Biochemist: The target is a GGDEF domain-containing protein from Aeromonas: MAQLKEQSSRDALTGVFHRGAIMEFLKNTIEKDTRKKQPTTVILADIDHFKHVNDTYGHVAGDTALKEVSKSLTNHLRSHDCVGRYGGEEFLIILGETNATDALLIIERIRQAISDLKFERNEGNFSVTMSFGIACSDNTSHIKTEETLLLEADSALYHAKNEGRNRVCIA

The starting minibinder is: MTKEEYKEKMKELKEALEEDKNNEEAIRKFREARIEYSDSSDDDDEDVNFEAYAPFMEAYEEKQQ

Here is the predicted structure of the unmutated complex.
Amino acid sequence: MAQLKEQSSRDALTGVFHRGAIMEFLKNTIEKDTRKKQPTTVILADIDHFKHVNDTYGHVAGDTALKEVSKSLTNHLRSHDCVGRYGGEEFLIILGETNATDALLIIERIRQAISDLKFERNEGNFSVTMSFGIACSDNTSHIKTEETLLLEADSALYHAKNEGRNRVCIA
Amino acid sequence: MTKEEYKEKMKELKEALEEDKNNEEAIRKFREARIEYSDSSDDDDEDVNFEAYAPFMEAYEEKQQ
């Protein structure tokens, strides 16, 4: 029972929450933080040039990169923070009771750690970077819902990619 | 969904947002469609995703001003 329930909430490849589970966690975190008058920060993250990794080194290498990025994300978060696989190479990170300034410090540490990962292969070594978009419930002029927080994080991620990738942008 | 279907859906959702700047349903559907396209295609090409995505995001950003 517990093992089956855990498998139903986790992405099979990476072990982080799947999209449905991370969205449920986000909704619950916003409700809790709103009641406590604390900020919620969400981060959308995307592996830069992931298609190039797959095209050059094969899908096994791409799967390895997803696994190692997921481990690095998890290892740099607190035990009650949450990360999930939001799309094929996209992750959603949720930091409860955390403002944008503190989130930036956490995410910059993660960004650097990801860029330092080394993937060794017979055909040649490679590395990856990630781009991040941060949105915080305190930094908007109107009502924050999970939908608008996520879209604002999407907008920040879009800007991070347009500005040269391997960076963090705040909405 | 196909690339063409995705692009058309994004145009429809952009129009819905332009008609009602607080249209949370359009925002939710936009994000769901982006994810559905990414999950259902072999193409992780960043340019394809940004081409279909960017007009909606630009309209949303203008709404915030």
């Amino acid at each position: 029972m517990a093992q089956l329930k855990e498998q139903s909430s986790r992405d099979a490849l990476t072990g982080v929450f799947h999209r449905g589970a991370i969205m449920e966690f986000l909704k619950n975190t916003i409700e809790k933080d709103t009641r406590k008058k604390q900020p919620t920060t969400v981060i959308l993250a995307d592996i830069d040039h992931f298609k190039h990794v797959n095209d050059t080194y094969g899908h096994v290498a791409g799967d390895t990169a997803l696994k190692e990025v997921s481990k690095s994300l998890t290892n740099h978060l607190r035990s009650h923070d949450c990360v999930g696989r939001y799309g094929g190479e996209e992750f959603l990170i949720i930091l409860g009771e955390t403002n944008a300034t503190d989130a930036l410090l956490i995410i910059e540490r993660i960004r650097q750690a990801i860029s330092d990962l080394k993937f060794e292969r017979n055909e040649g070594n490679f590395s990856v970077t990630m781009s991040f978009g941060i949105a915080c419930s305190d930094n908007t002029s109107h009502i924050k819902t999970e939908e608008t927080l996520l879209l604002e994080a999407d907008s920040a991620l879009y800007h991070a990619k347009n500005e040269g990738r391997n960076r963090v942008c705040i909405a | 969904m196909t690339k063409e279907e995705y692009k058309e859906k994004m145009k429809e959702l952009k129009e819905a947002l332009e008609e009602d700047k607080n249209n949370e349903e359009a925002i939710r559907k936009f994000r769901e469609a982006r994810i559905e396209y990414s999950d259902s295609s072999d193409d992780d090409d960043e340019d394809v995703n940004f081409e279909a995505y960017a007009p909606f995001m630009e309209a949303y950003e203008e709404k915030q001003q």

Structural biologist: All structures and effects on binding here are a model's predictions, plausible but unmeasured.

Biochemist: What is the predicted impact of Phe30Ile with Gln64Arg on binding strength?

Structural biologist: It is predicted to fall sharply. Binder Phe30 rests against target Leu151, and binder Gln64 hydrogen-bonds to target His142. The variant cannot be placed reliably, and either mutation could be responsible.

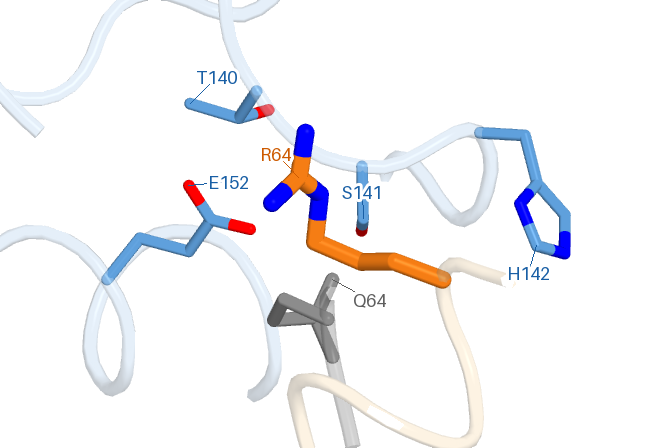
Gln64Arg, with the old side chain gray, the new one orange, and target residues including His142 and Glu152 blue. In every panel, a dashed line is a polar contact in that particular model; the text goes by what most predictions agree on, which may be fewer bonds.

Biochemist: Quick check on Arg34His, Ile35Thr, Glu46Asp and Glu61Val: gain, loss or wash?

Structural biologist: A large predicted loss, with no dependable binding geometry. Originally, binder Arg34 forms salt bridges with target Glu90 and Asp154, while binder Ile35 touches target Arg19 and Tyr86. Binder Glu46 pairs with target Arg165, and binder Glu61 hydrogen-bonds to target Ser155. Too much changes to assign blame.

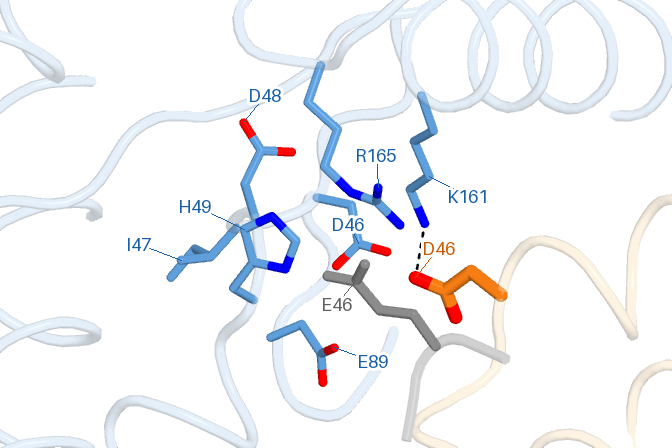
Glu46Asp, with target Asp46, His49, Glu89 and Arg165.

Biochemist: Would Phe30Met with Arg34Gln be preferred over the working design?

Structural biologist: No, the starting sequence is expected to bind far better. The variant's placement is uncertain, but methionine removes the ring against target Leu151, and neutral glutamine cannot reproduce arginine's salt bridges.

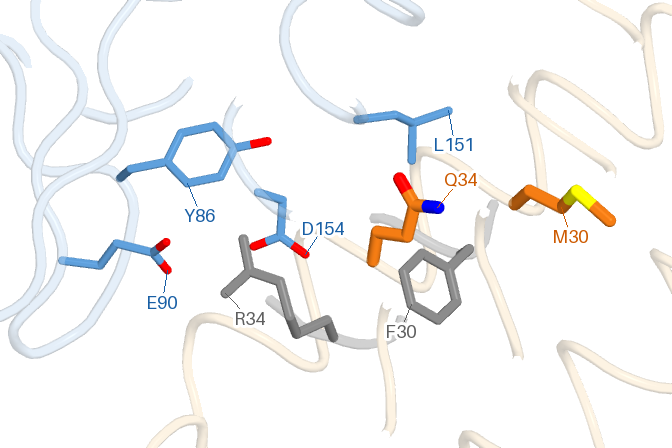
Arg34Gln and Phe30Met, with target Glu90, Leu151 and Asp154.

Biochemist: Does Arg34Val alone make this a weaker binder?

Structural biologist: Yes, much weaker in the prediction, with no convincing complex. This round isolates position 34. Valine is short and uncharged, so I infer that target Glu90 and Asp154 need a long, positive partner.

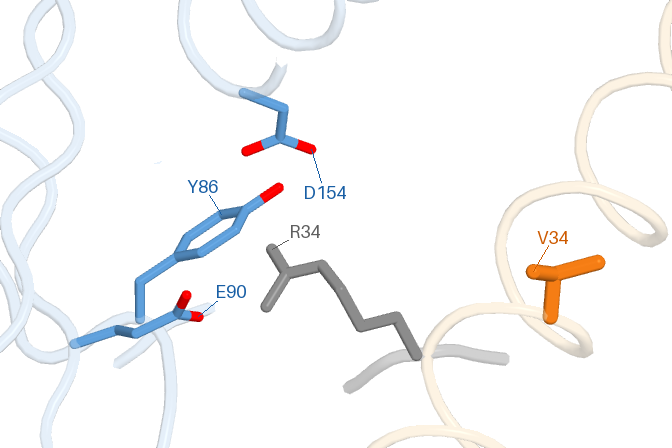
Arg34Val laid onto the earlier design's pose, with target Tyr86, Glu90 and Asp154.

Biochemist: Is modelled binding lower or higher after Phe30Tyr?

Structural biologist: Lower. Tyrosine adds a hydroxyl to the ring that meets target Leu151. A polar group may suit that greasy spot poorly, though the variant's geometry is too uncertain to tell.

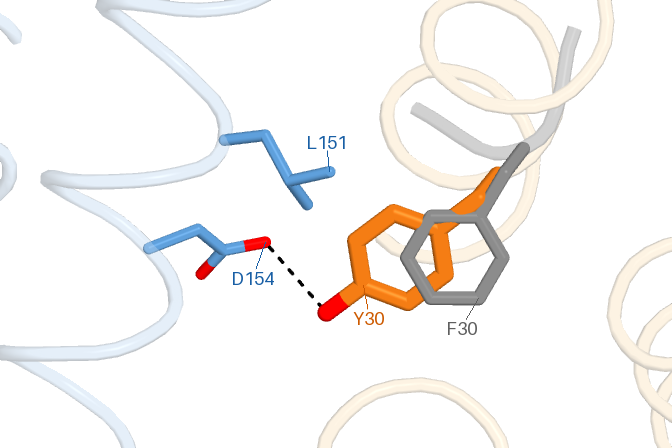
Phe30Tyr, with target Leu151 and Asp154.

Biochemist: How do Arg34Leu, Ile35Val, Asp45Arg and Gln64Met affect binding?

Structural biologist: Computed binding drops steeply, and no trustworthy arrangement emerges. Binder Asp45 has no consistent partner to lose, but the other mutations alter side chains meeting target Arg19, Tyr86, Glu90, His142 and Asp154. Losing binder Arg34 could be enough by itself.

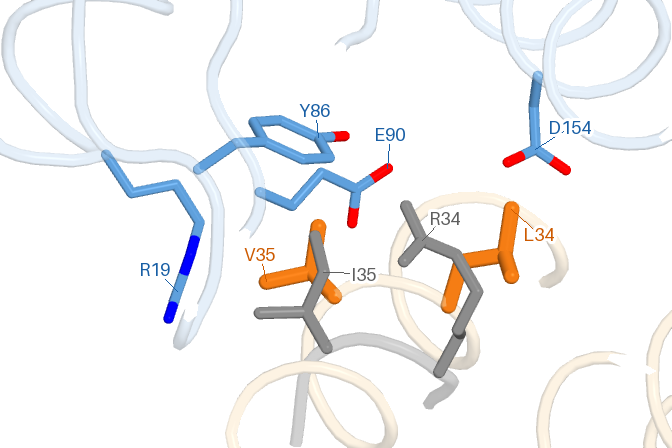
Ile35Val and Arg34Leu, with target Arg19, Tyr86, Glu90 and Asp154.

Biochemist: And Met57Glu: gain, loss or wash?

Structural biologist: A predicted loss. Met57, on the binder's third helix, lies against target Leu151 and Ser155. The variant has no reliable pose, but putting a charge beside leucine probably costs favorable contact with water.

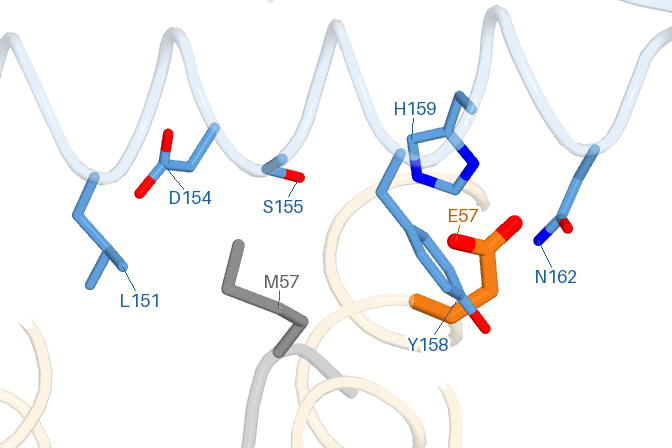
Met57Glu laid onto the earlier design's pose, with target Leu151, Asp154 and Ser155.

Biochemist: Would Tyr53Ala be preferred for engaging the target?

Structural biologist: Yes, it is predicted to bind better and becomes the working design. Local contacts don't explain that: alanine gives up a hydrogen bond to target Asp154 and packing against target Asp154 and Tyr158. Elsewhere, binder Asp39 gains a salt bridge to target Arg19, and binder Arg31 settles against target Glu147, while hydrogen bonds to target Thr145 and Tyr86 disappear. Perhaps removing the ring lets the helices reseat.

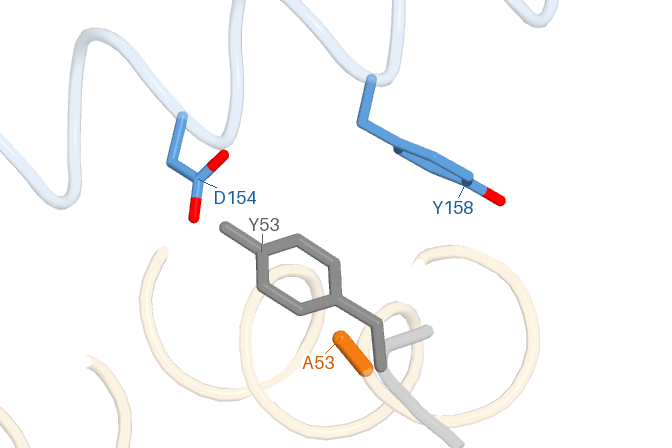
Tyr53Ala, with target Asp154 and Tyr158.

Biochemist: Does adding Asn23Glu, Glu24Leu, Glu46Ala and Asn49Met weaken the binder?

Structural biologist: No, predicted binding strengthens, and all four carry forward. Binder Glu46 pairs with target Lys161 in the Tyr53Ala design, but also crowds the target's acidic Asp46, Asp48 and Glu89. Alanine plausibly relieves that repulsion, although this round doesn't isolate it. Binder Leu24 and Met49 only graze target Thr148 and Glu90, respectively, and binder position 23 has no steady partner either way.

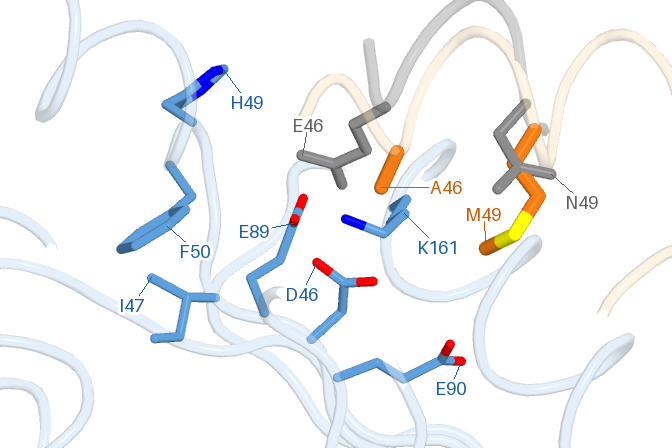
Glu46Ala and Asn49Met, with target Asp46, Glu89, Glu90 and Lys161.

Biochemist: Is computed binding lower or higher after Asp44Asn with Glu61Ser?

Structural biologist: Lower. In the binder's loop, Asp44 nestles against target Phe50 and Lys51 and hydrogen-bonds to target Asn54; asparagine bonds to target Glu89 instead. Binder Glu61 hydrogen-bonds to target Ser155 and His159, and serine loses both, presumably for lack of reach.

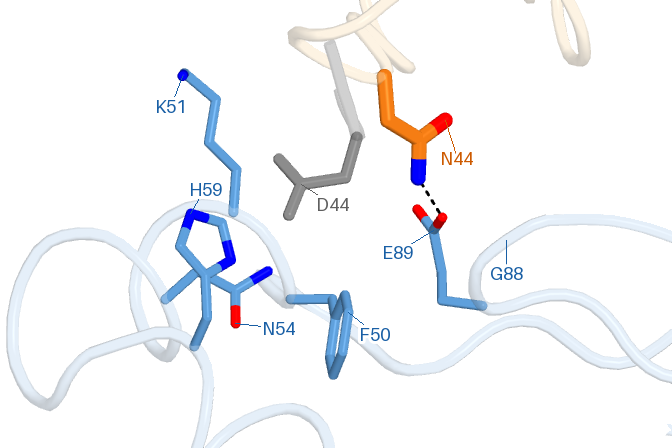
Asp44Asn, with target Phe50, Lys51, Asn54 and Glu89.

Biochemist: What is the impact of Leu24Glu, Asp39Glu, Asp44Gly and Asp47Glu?

Structural biologist: Predicted binding decreases greatly. Binder Glu39 and Glu47 preserve the salt bridges to target Arg19 and Arg165, and position 24 loses only a glancing touch on target Thr148. Glycine abandons position 44's contacts and may loosen the loop, making it my unproven suspect.

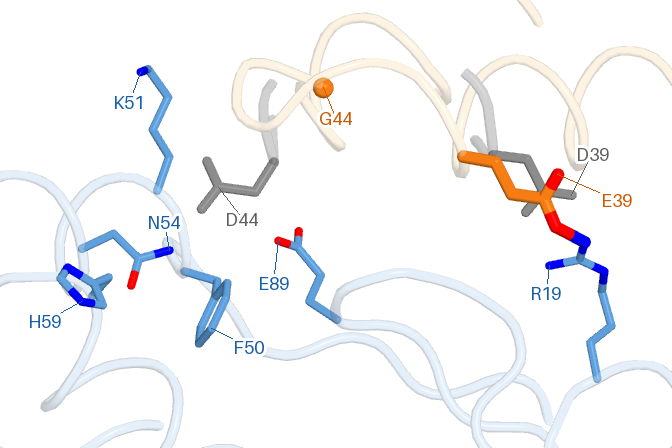
Asp44Gly and Asp39Glu, with target Arg19, Phe50, Lys51 and Asn54.

Biochemist: Gain, loss or wash for Ile35Leu, Ser38Glu, Asp47Gln and Tyr60Asn?

Structural biologist: A heavy computed loss, leaving the pose unresolved. Glutamine removes the charge facing target Arg165. Asparagine replaces a tyrosine that covers target Leu151 and hydrogen-bonds to target Glu152. Glutamate might also crowd target Gly87 and Gly88, which binder Ser38 just brushes.

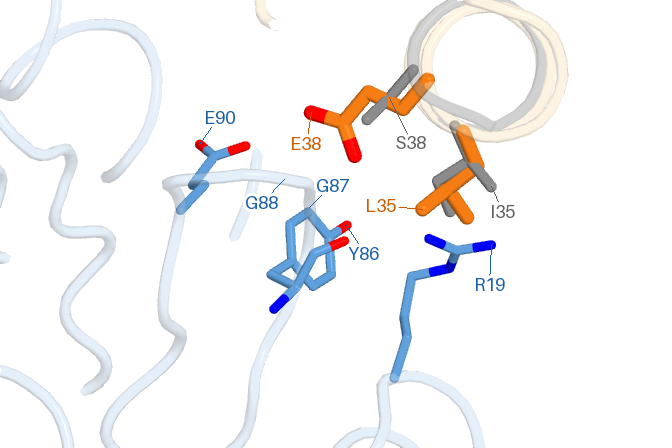
Ser38Glu and Ile35Leu laid onto the earlier design's pose, with target Arg19, Tyr86, Gly87 and Gly88.

Biochemist: Would Ile35Leu with Phe50Tyr be preferred over the working design?

Structural biologist: Yes, it is expected to bind better, so both mutations stay. Leucine keeps isoleucine's contacts with target Arg19 and Tyr86. Binder Tyr50 retains the ring's packing against target Leu157, Tyr158 and Lys161 and adds hydrogen bonds to target Glu90 and Asp154. That hydroxyl is the likelier contributor, though the mutations come together.

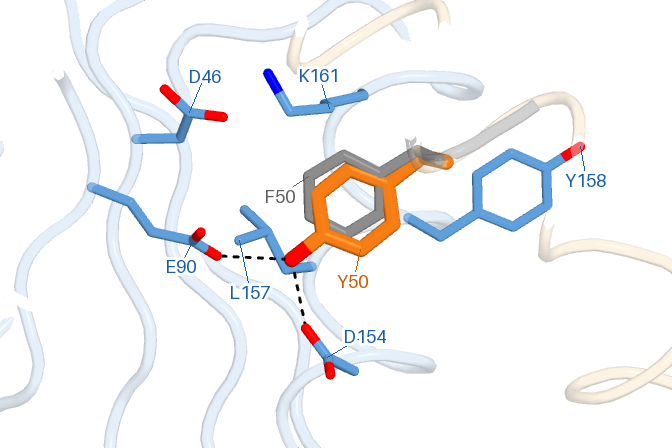
Phe50Tyr, with target Glu90, Asp154, Leu157, Tyr158 and Lys161.

Biochemist: Do Arg31Gln and Tyr50Ser make it a weaker binder?

Structural biologist: Yes, far weaker by prediction. Binder Gln31 trades the salt bridge with target Glu147 for faint contacts. Binder Ser50 still touches target Tyr158 and hydrogen-bonds to target Lys161, but no longer reaches target Glu90, Asp154 or Leu157.

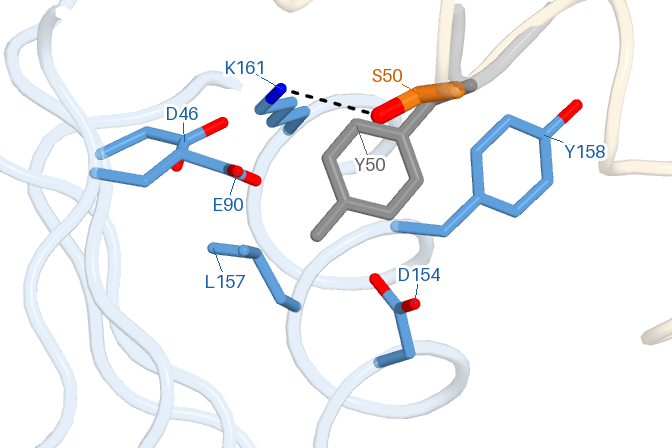
Tyr50Ser, with target Glu90, Asp154, Tyr158 and Lys161.

Biochemist: Is expected binding lower or higher after Asp39Glu with Glu61Lys?

Structural biologist: Much lower. Binder position 39 keeps its salt bridge to target Arg19, but lysine loses glutamate's hydrogen bonds to target Ser155 and His159, suggesting that site favors an acceptor. Binder Tyr50 also loses hold of target Asp154. I can't clear Asp39Glu, which never appears alone.

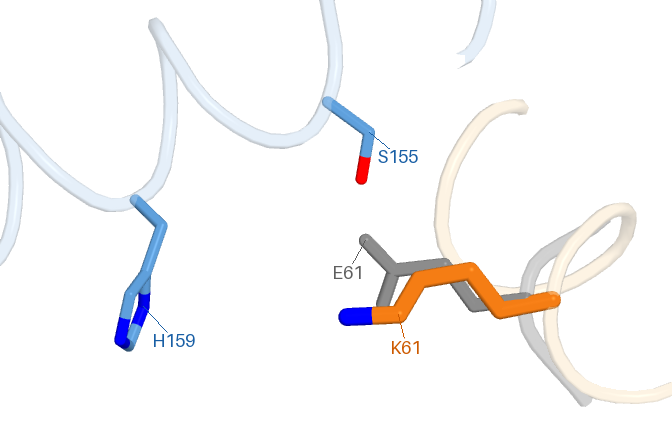
Glu61Lys, with target Ser155 and His159.

Biochemist: What do Arg31Leu and Asp44Glu do to binding strength?

Structural biologist: Modelled strength decreases. Binder Leu31 leans on target Leu150 and Asp154, while binder Arg28 takes over the salt bridge to target Glu147. Binder Glu44 meets target Lys51 instead of target Phe50 and Asn54. Binder Tyr50 also loses its hydrogen bonds, so the new contacts apparently don't compensate.

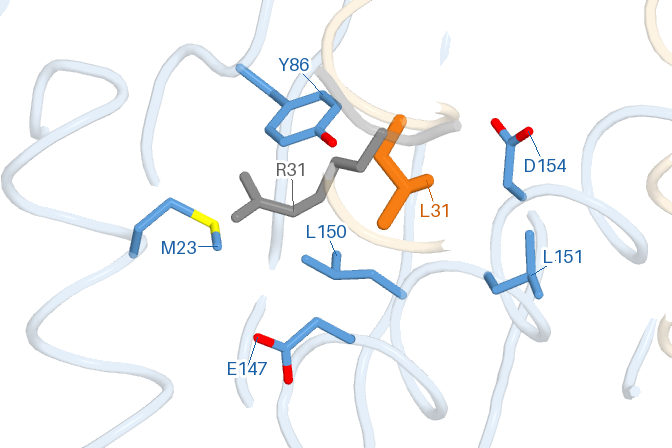
Arg31Leu, with target Glu147, Leu150 and Asp154.

Biochemist: Which design is best overall?

Structural biologist: The one carrying Asn23Glu, Glu24Leu, Ile35Leu, Glu46Ala, Asn49Met, Phe50Tyr and Tyr53Ala. It is predicted to bind far better than the start, with a confidently modelled interface: MTKEEYKEKMKELKEALEEDKNELEAIRKFREARLEYSDSSDDDDADVMYEAAAPFMEAYEEKQQ

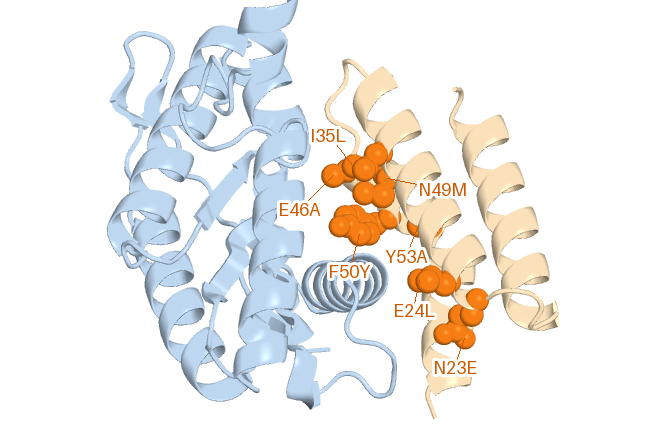
The final complex, with the target pale blue, the binder pale orange, and side chains differing from the start as orange spheres.

Biochemist: So what does this target want from a binder?

Structural biologist: The predictions favor serving target Glu90 and Asp154 with a long positive side chain, binder Arg34, and a hydroxyl-bearing ring, binder Tyr50. They favor hydrophobic cover over target Leu151 from binder Ile27, Phe30, Phe56 and Tyr60, with binder Met57 nearby and Leu35 against target Tyr86.

Around that core, binder Arg31 pairs with target Glu147, and binder Asp39 and Asp47 with target Arg19 and Arg165. Short Asp44 and longer Glu61 on the binder supply hydrogen bonds, though the evidence for these outer positions comes from combined mutations.

The predictions also favor a small residue at binder position 53 and, less certainly, no acid at 46. They argue against replacing binder Arg34, shrinking Tyr50, or adding a hydroxyl at 30 or a negative charge at 57.